The binder covers a patch of β-strands and adjoining loops, edged by a helix, on a protein from Enterobacterales annotated as acyl-CoA dehydrogenase. The sequence shown may be just one domain of it. The binder is a nanobody (VHH) that meets this surface with its loops CDR1, CDR2 and CDR3.

Target sequence: MKKIVLTLLLASSFTMAHAAEYVKQNGALSLSTGSGTAEFNINASHGNASGVCNMEGIAESVGAGAGQRNRWVYSDSSSACVAVISELKDGSVYVMTRNCENYCGVSAVGSMDGNYREQ

Starting nanobody: QLQLVETGGGLVKPGGSLRLSCVVSGFKLSYYPMAWVRQAPGKELEWVSSINEALKISYYEDSVKGRFTISTDNAKNTLYLQMSSLKPEDTAVYYCARAKRPALTPVDGYYHWGQGTQVTVSS

The predicted pose of the binder on its target:
């Protein structure tokens, strides 16, 4: 008679969360990715003393485009502000914002946009 | 859950020094523009100093430049204001705040601030 052995597999997998810090000249991006979302925090300036941008939110995953590993879109439901966060094949992250000036001091407008590299 | 607690105020003679501390819980202060603001008796809130630790930049109101230094200890999640060469005009309640807009003089104020700490500069 063969004994039936029930093997209990203990799987400890933590494949969901990925958190990393990215930088560019006068910019810092925190990105924490999970299933279908990316939580982000951006600080940026143009390097003068007039002000900075600070923006945070939860961006939703969308289909990656050419040259991309991932892409997320943040839409501010209370304004026309949109941020597109794209992870490129080289592991850098490109940020594009539109209508997000309310997150910025006047002289810092546009400073969140650009390519951030992992630290 | 968010909490900012100011300490270090007191009575000091003109020319003296004090260090204010602001212990932050509920968020990482290094992710947000942080500020010190003050309110003298019968006056409006006045911005004193701001720091963006993520960008390593600090700003000061003209009357405190060279006398006050804003800094952080990220391991303790604590914001500081080192005040020296204190004048009677510096007498105020000092508040630690998370800035709503990351600018030198935010127009629409602050998301969160503490209870404040009294600084009195008097002979």
């Amino acid at each position: 008679m063969k004994k039936i052995v029930l093997t209990l597999l203990l799987a400890s997998s933590f494949t969901m969360a990925h958190a990393a810090e990215y930088v560019k000249q006068n910019g810092a991006l925190s990105l924490s990715t999970g299933s279908g979302t990316a939580e982000f925090n951006i600080n940026a300036s143009h390097g003068n003393a007039s002000g900075v941008c600070n923006m945070e939110g939860i961006a939703e995953s969308v289909g990656a485009g050419a040259g991309q590993r991932n892409r997320w879109v943040y839409s501010d439901s209370s304004s026309a502000c949109v941020a597109v966060i794209s992870e490129l094949k080289d592991g850098s992250v490109y940020v594009m914002t539109r209508n997000c000036e309310n997150y910025c001091g006047v002289s810092a407008v546009g400073s969140m946009d650009g390519n951030y590299r992992e630290q | 859950q968010l909490q900012l607690v100011e300490t270090g105020g007191g009575l000091v003679k003109p020319g003296g020094s004090l260090r204010l501390s602001c212990v932050v819980s509920g968020f990482k202060l290094s992710y947000y523009p942080m500020a010190w603001v003050r309110q003298a008796p019968g006056k409006e809130l006045e911005w004193v100093s701001s720091i963006n630790e993520a960008l390593k930049i600090s700003y000061y109101e003209d009357s405190v430049k060279g006398r006050f230094t804003i800094s952080t200890d990220n391991a303790k999640n604590t914001l500081y204001l080192q005040m020296s060469s204190l004048k009677p005009e510096d007498t105020a309640v000092y508040y630690c705040a998370r800035a709503k807009r990351p600018a030198l003089t935010p127009v629409d104020g602050y998301y969160h601030w503490g209870q404040g700490t009294q600084v009195t500069v008097s002979s």

Nothing here is measured: structures and binding outcomes alike are computed predictions. Residues are numbered sequentially along each chain, not by an antibody scheme. Each round mutates the parent, meaning the best nanobody so far.

## Round 1: L55T and R101H

Problem: After L55T and R101H, is the binder predicted to attach better than before?

Solution: No, far less well, and the parent stays. In CDR2, Leu55 rests against the target's Gly27, Asn43, Ala44 and Val52, while Arg101 in CDR3 only grazes target Asn102. The variant cannot be placed reliably. Short, polar threonine may fail to fill leucine's space, but the two mutations' effects cannot be separated.

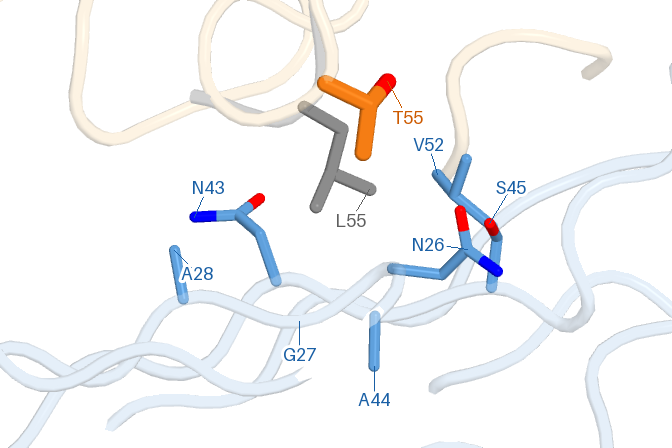
L55T is laid onto the parent's pose, with the old side chain gray, the new one orange, and target residues including Gly27, Asn43 and Val52 blue. In every panel, a dashed line is a polar contact in that particular model; the description keeps to bonds found in a majority of the models.

## Round 2: P33F

Problem: Does P33F leave the target bound more firmly in the model?

Solution: No, far less firmly, so it is set aside. Pro33 in CDR1 lies against target Asn54, and the variant has no dependable binding position. Among this parent's surrounding side chains, a large ring may be hard to accommodate.

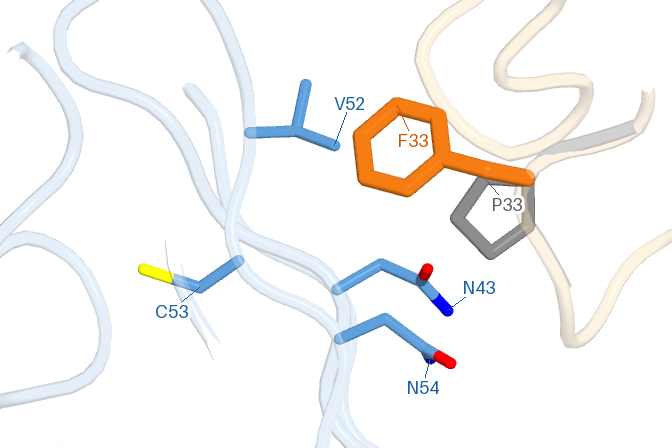
P33F is overlaid on the parent's pose beside target Asn43, Val52 and Asn54.

## Round 3: Y32N and L55Y

Problem: How does the variant with Y32N and L55Y stack up against the parent on predicted binding?

Solution: Far behind it. The parent's Tyr32, in CDR1, touches and hydrogen-bonds to target Glu56, while its Leu55 sits by target Gly27 and Ala44. Asparagine may be too short for the first role, or tyrosine too bulky for the second. Without a trustworthy pose, neither can be singled out.

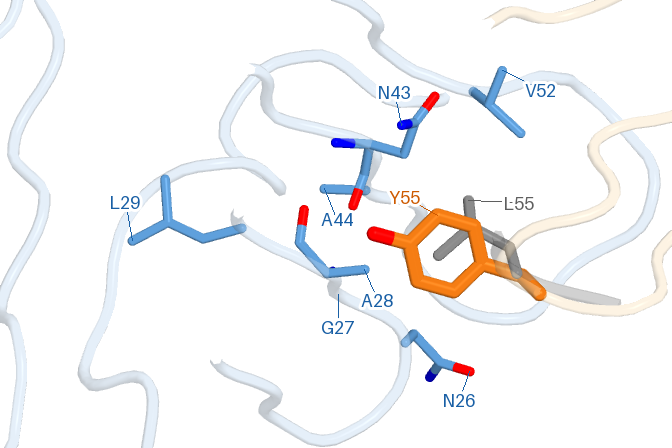
L55Y is shown in the parent's pose near target Gly27, Asn43 and Ala44.

## Round 4: Y31E

Problem: Would Y31E be a gain or a loss for predicted binding?

Solution: A large loss. Tyr31 in CDR1 hydrogen-bonds to target Glu21 and leans on target Ser30 and Asn41, while its backbone bonds to target Asn43 and Asn54. The variant's placement is uncertain, but glutamate would bring a negative charge close to that of target Glu21, making repulsion a plausible cause.

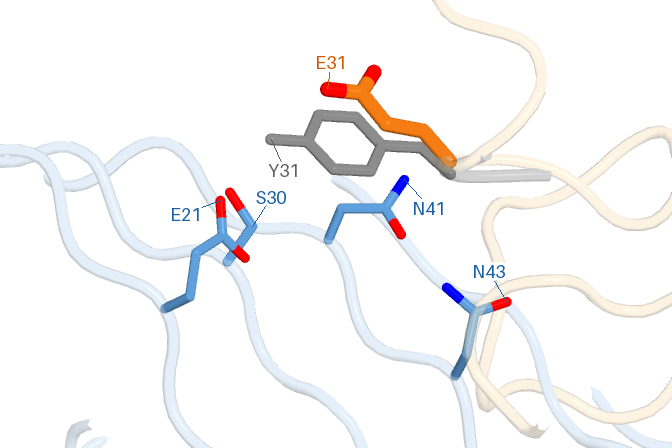
Y31E is superimposed on the parent's pose beside target Glu21, Ser30 and Asn41.

## Round 5: Y31F and P102L

Problem: Are Y31F and P102L likely to hurt the interaction?

Solution: Yes, they are predicted to hurt it badly. Phenylalanine lacks the hydroxyl that binder Tyr31 offers target Glu21. Leucine replaces a rigid CDR3 proline lying along target Val52, Cys53 and Asn54, and could alter the loop's shape. No convincing complex emerges to show which matters more.

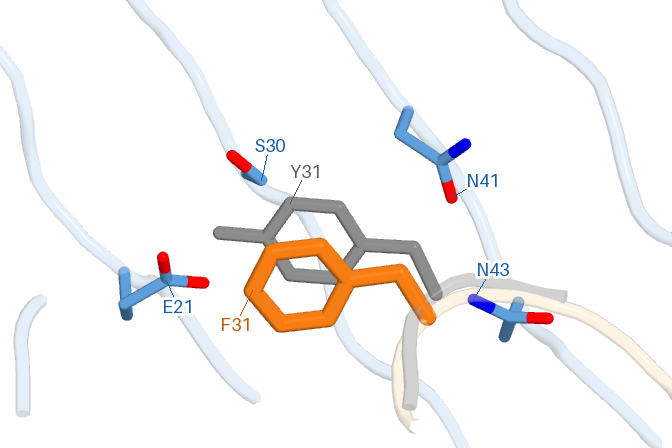
Y31F is placed in the parent's pose near target Glu21, Ser30 and Asn41.

## Round 6: Y59R

Problem: After Y59R, is the binder expected to attach better?

Solution: No, much less well. Tyr59 in CDR2 rests on Ala49 in a target loop, and the arginine variant finds no reliable fit. An aromatic face probably suits that small nonpolar side chain better than a flexible, charged group does.

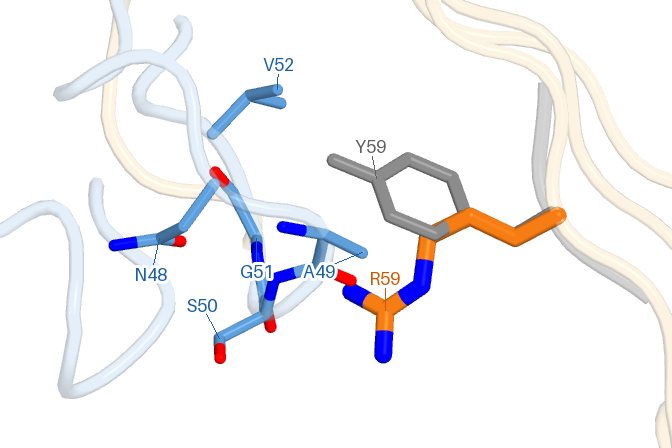
Y59R is laid onto the parent's pose by target Ala49, Ser50 and Val52.

## Round 7: P33I and A54D

Problem: Do P33I and A54D leave the target bound more firmly than the parent does?

Solution: No, far less firmly, by prediction. Binder Pro33 touches target Asn54, and binder Ala54, in CDR2, touches target Asn43. Isoleucine adds branched bulk, and aspartate adds a charge that is costly to bury. Either might explain why the variant cannot be positioned with confidence.

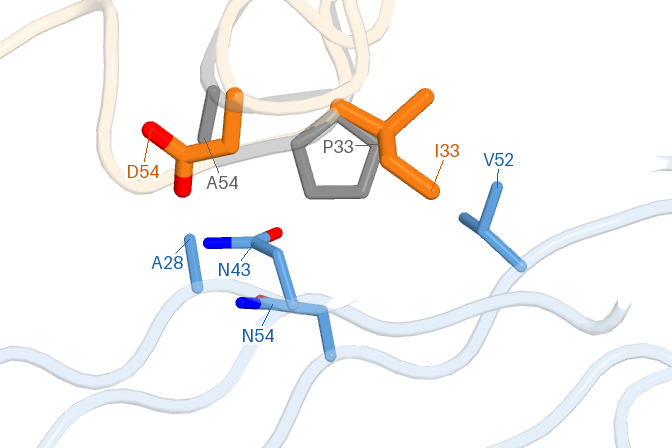
P33I and A54D are overlaid on the parent's pose near target Asn43, Val52 and Asn54.

## Round 8: P33Y and P102V

Problem: How does the variant with P33Y and P102V compare with the parent?

Solution: Far behind on computed binding, so the starting design remains the parent. Both binder prolines contact target Asn54. Replacing them together may loosen or crowd the loops meeting there, though the variant's pose is too doubtful to tell.

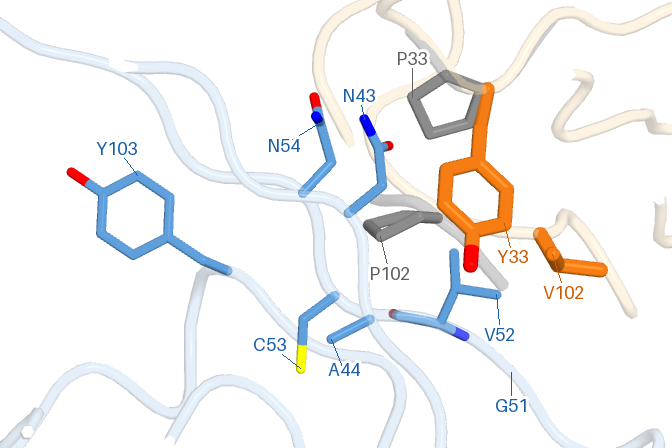
P33Y and P102V appear in the parent's pose with target Val52, Cys53 and Asn54.

## Round 9: N52V and P102F

Problem: Would N52V with P102F be a gain or a loss for binding?

Solution: A predicted gain, and both pass into the new parent. In CDR2, valine trades asparagine's hydrogen bond to target Asn43 for close contact with that residue and the target's own Val52. In CDR3, Phe102 keeps proline's contacts with target Val52 and Asn54, leaves target Cys53, and reaches target Tyr103 and Cys104. Its backbone also hydrogen-bonds to that of target Val52. Burying more nonpolar surface probably helps, although neither mutation can take the credit alone.

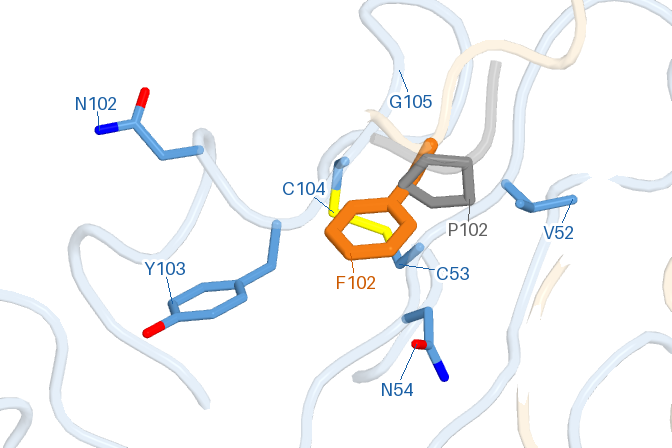
P102F is shown among target Val52, Asn54, Tyr103 and Cys104.

## Round 10: P33N and V52R

Problem: Are P33N and V52R likely to hurt the interaction?

Solution: Yes, severely, according to the prediction. The parent's Pro33 meets target Asn54, and its Val52 nestles against target Asn43 and Val52. The variant has no credible placement. A long, charged arginine may disrupt this snug region, and losing proline's rigidity could also contribute.

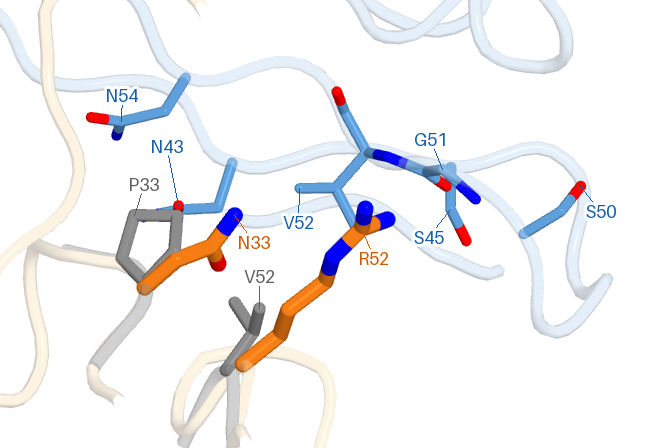
P33N and V52R are set in the parent's pose near target Asn43, Val52 and Asn54.

## Round 11: Y32R

Problem: After Y32R, does the modelled binder attach better?

Solution: No, far less well. Binder Tyr32 lies against target Glu56 and hydrogen-bonds to it. Arginine might seem a natural partner for that acid, yet no reliable complex results. The ring's shape may matter more here than an opposite charge.

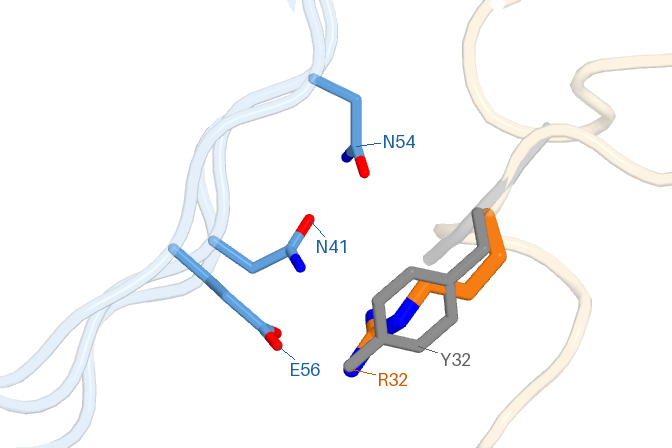
Y32R is superimposed on the parent's pose beside target Asn41, Asn54 and Glu56.

## Round 12: L55M

Problem: Does L55M leave the target bound more firmly in the model?

Solution: No, less firmly, so leucine stays. Methionine keeps the contacts with target Asn43 and Ala44, but exchanges target Gly27 and Val52 for the polar Asn26 and Ser45. Both side chains are hydrophobic, which suggests that leucine's branched shape fits this spot better.

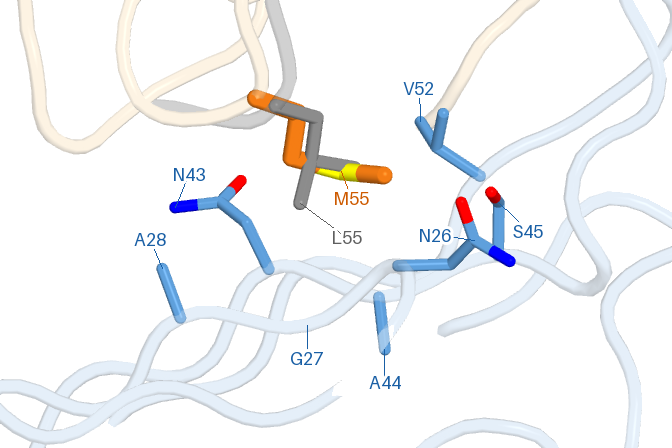
L55M is shown with target Asn26, Gly27, Asn43, Ala44, Ser45 and Val52.

## Round 13: A103Y

Problem: How does A103Y stack up against the parent on predicted binding?

Solution: Behind it. Ala103 in CDR3 just brushes target Ser50 and Gly105, whereas tyrosine makes fuller contact with that serine. The contacts do not explain the decline.

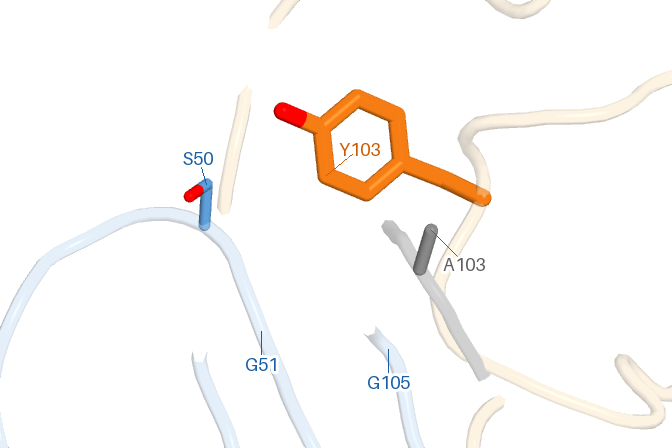
A103Y is shown beside target Ser50, Gly51 and Gly105.

## Round 14: Y31N and R101T

Problem: Would Y31N with R101T be a gain or a loss for predicted binding?

Solution: Neither one, and the parent is retained. Binder Asn31 keeps the backbone bonds to target Asn43 and Asn54 and still touches target Asn41, but loses tyrosine's hydrogen bonds to target Glu21 and Ser30. Binder Thr101 gives up arginine's bond to the backbone of target Asn102 and settles against target Tyr103 and Cys104, while binder Phe102 loses touch with that cysteine. The changes may offset each other, or the lost bonds may be worth little.

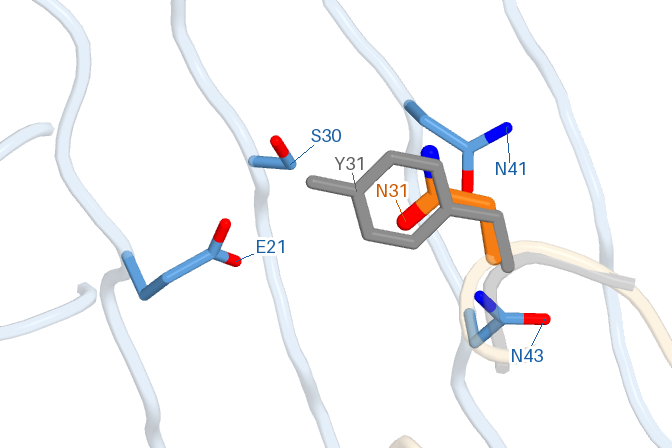
Y31N is shown near target Glu21, Ser30, Asn41 and Asn43.

## Round 15: P33F

Problem: Is P33F likely to hurt the current parent's interaction with the target?

Solution: No, it is predicted to help greatly, and the variant becomes the parent. Where proline touches target Asn54, phenylalanine lies on target Val52, a good nonpolar match. Elsewhere in CDR1, Lys28 gains a salt bridge to target Glu21, and binder Tyr31 now rests against that glutamate, giving up its hydrogen bond there and its contacts with target Ser30.

The same mutation fares very poorly in round 2, and the two parents differ only by N52V and P102F. One or both presumably seat the loops in a way that makes room for the ring.

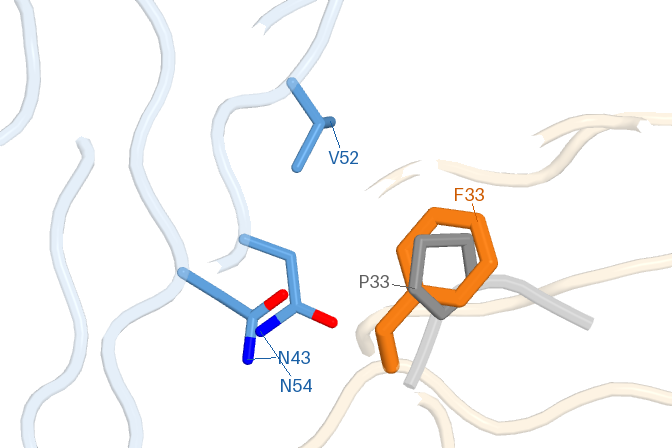
P33F is shown beside target Asn43, Val52 and Asn54.

## Round 16: L55M

Problem: After L55M in this parent, is the binder predicted to attach better?

Solution: No, far less well, so the parent stands. Binder Leu55 now contacts target Asn26, Gly27, Asn43, Ala44 and Val52, and the methionine variant yields no dependable pose. As in round 12, shape seems to matter beyond hydrophobicity alone.

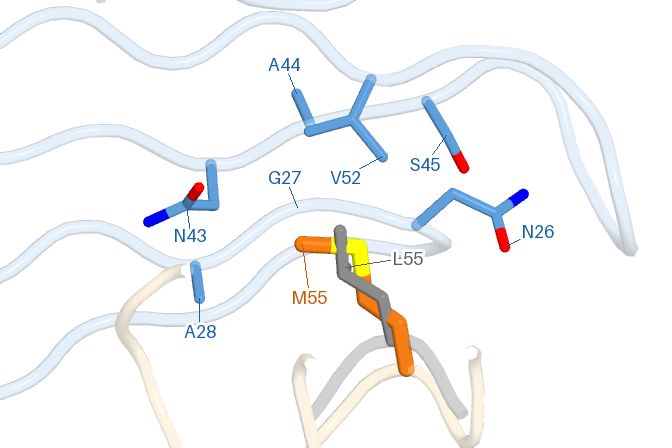
L55M is laid onto the parent's pose near target Asn26, Gly27, Asn43 and Val52.

## What the target wants

The best design carries P33F, N52V and P102F, and its predicted binding is far better than that of the start, with a confidently modelled interface.

Final nanobody: QLQLVETGGGLVKPGGSLRLSCVVSGFKLSYYFMAWVRQAPGKELEWVSSIVEALKISYYEDSVKGRFTISTDNAKNTLYLQMSSLKPEDTAVYYCARAKRFALTPVDGYYHWGQGTQVTVSS

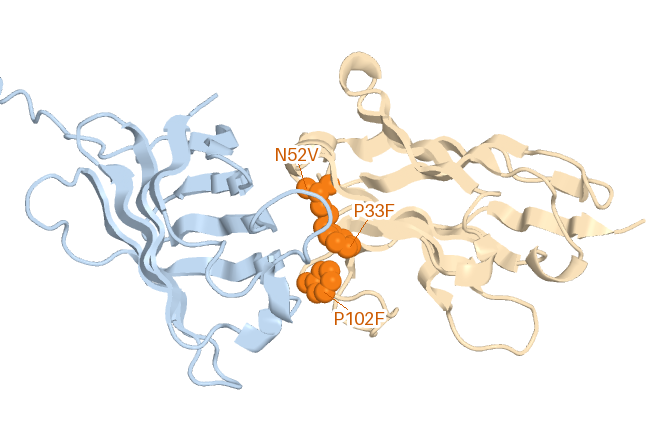
The whole final complex shows the target in pale blue and the binder in pale orange, with the side chains changed by P33F, N52V and P102F as orange spheres.

The predictions favor a hydrophobic cluster around target Val52, built from the binder's Phe33, Leu55, Ile57, Tyr59 and Phe102, with binder Val52 alongside on target Asn43. Position 55 does best with leucine, and phenylalanine at 33 is favored only in the design that already has Val52 and Phe102.

Polar contacts surround this cluster. Binder Lys28 and Arg98 form salt bridges with target Glu21 and Glu56 respectively, and the CDR3 backbone pairs with the target's at Asn54 and Glu56. The binder's Tyr31 and Tyr32 lie against the target's strands, although asparagine at 31 is tolerated together with R101T.

The predictions disfavor glutamate at binder position 31, arginine at 32 or 59, methionine at 55 and tyrosine at 103. They favor nonpolar side chains shaped to fit together at the center, with positive charges placed where they can reach the target's glutamates.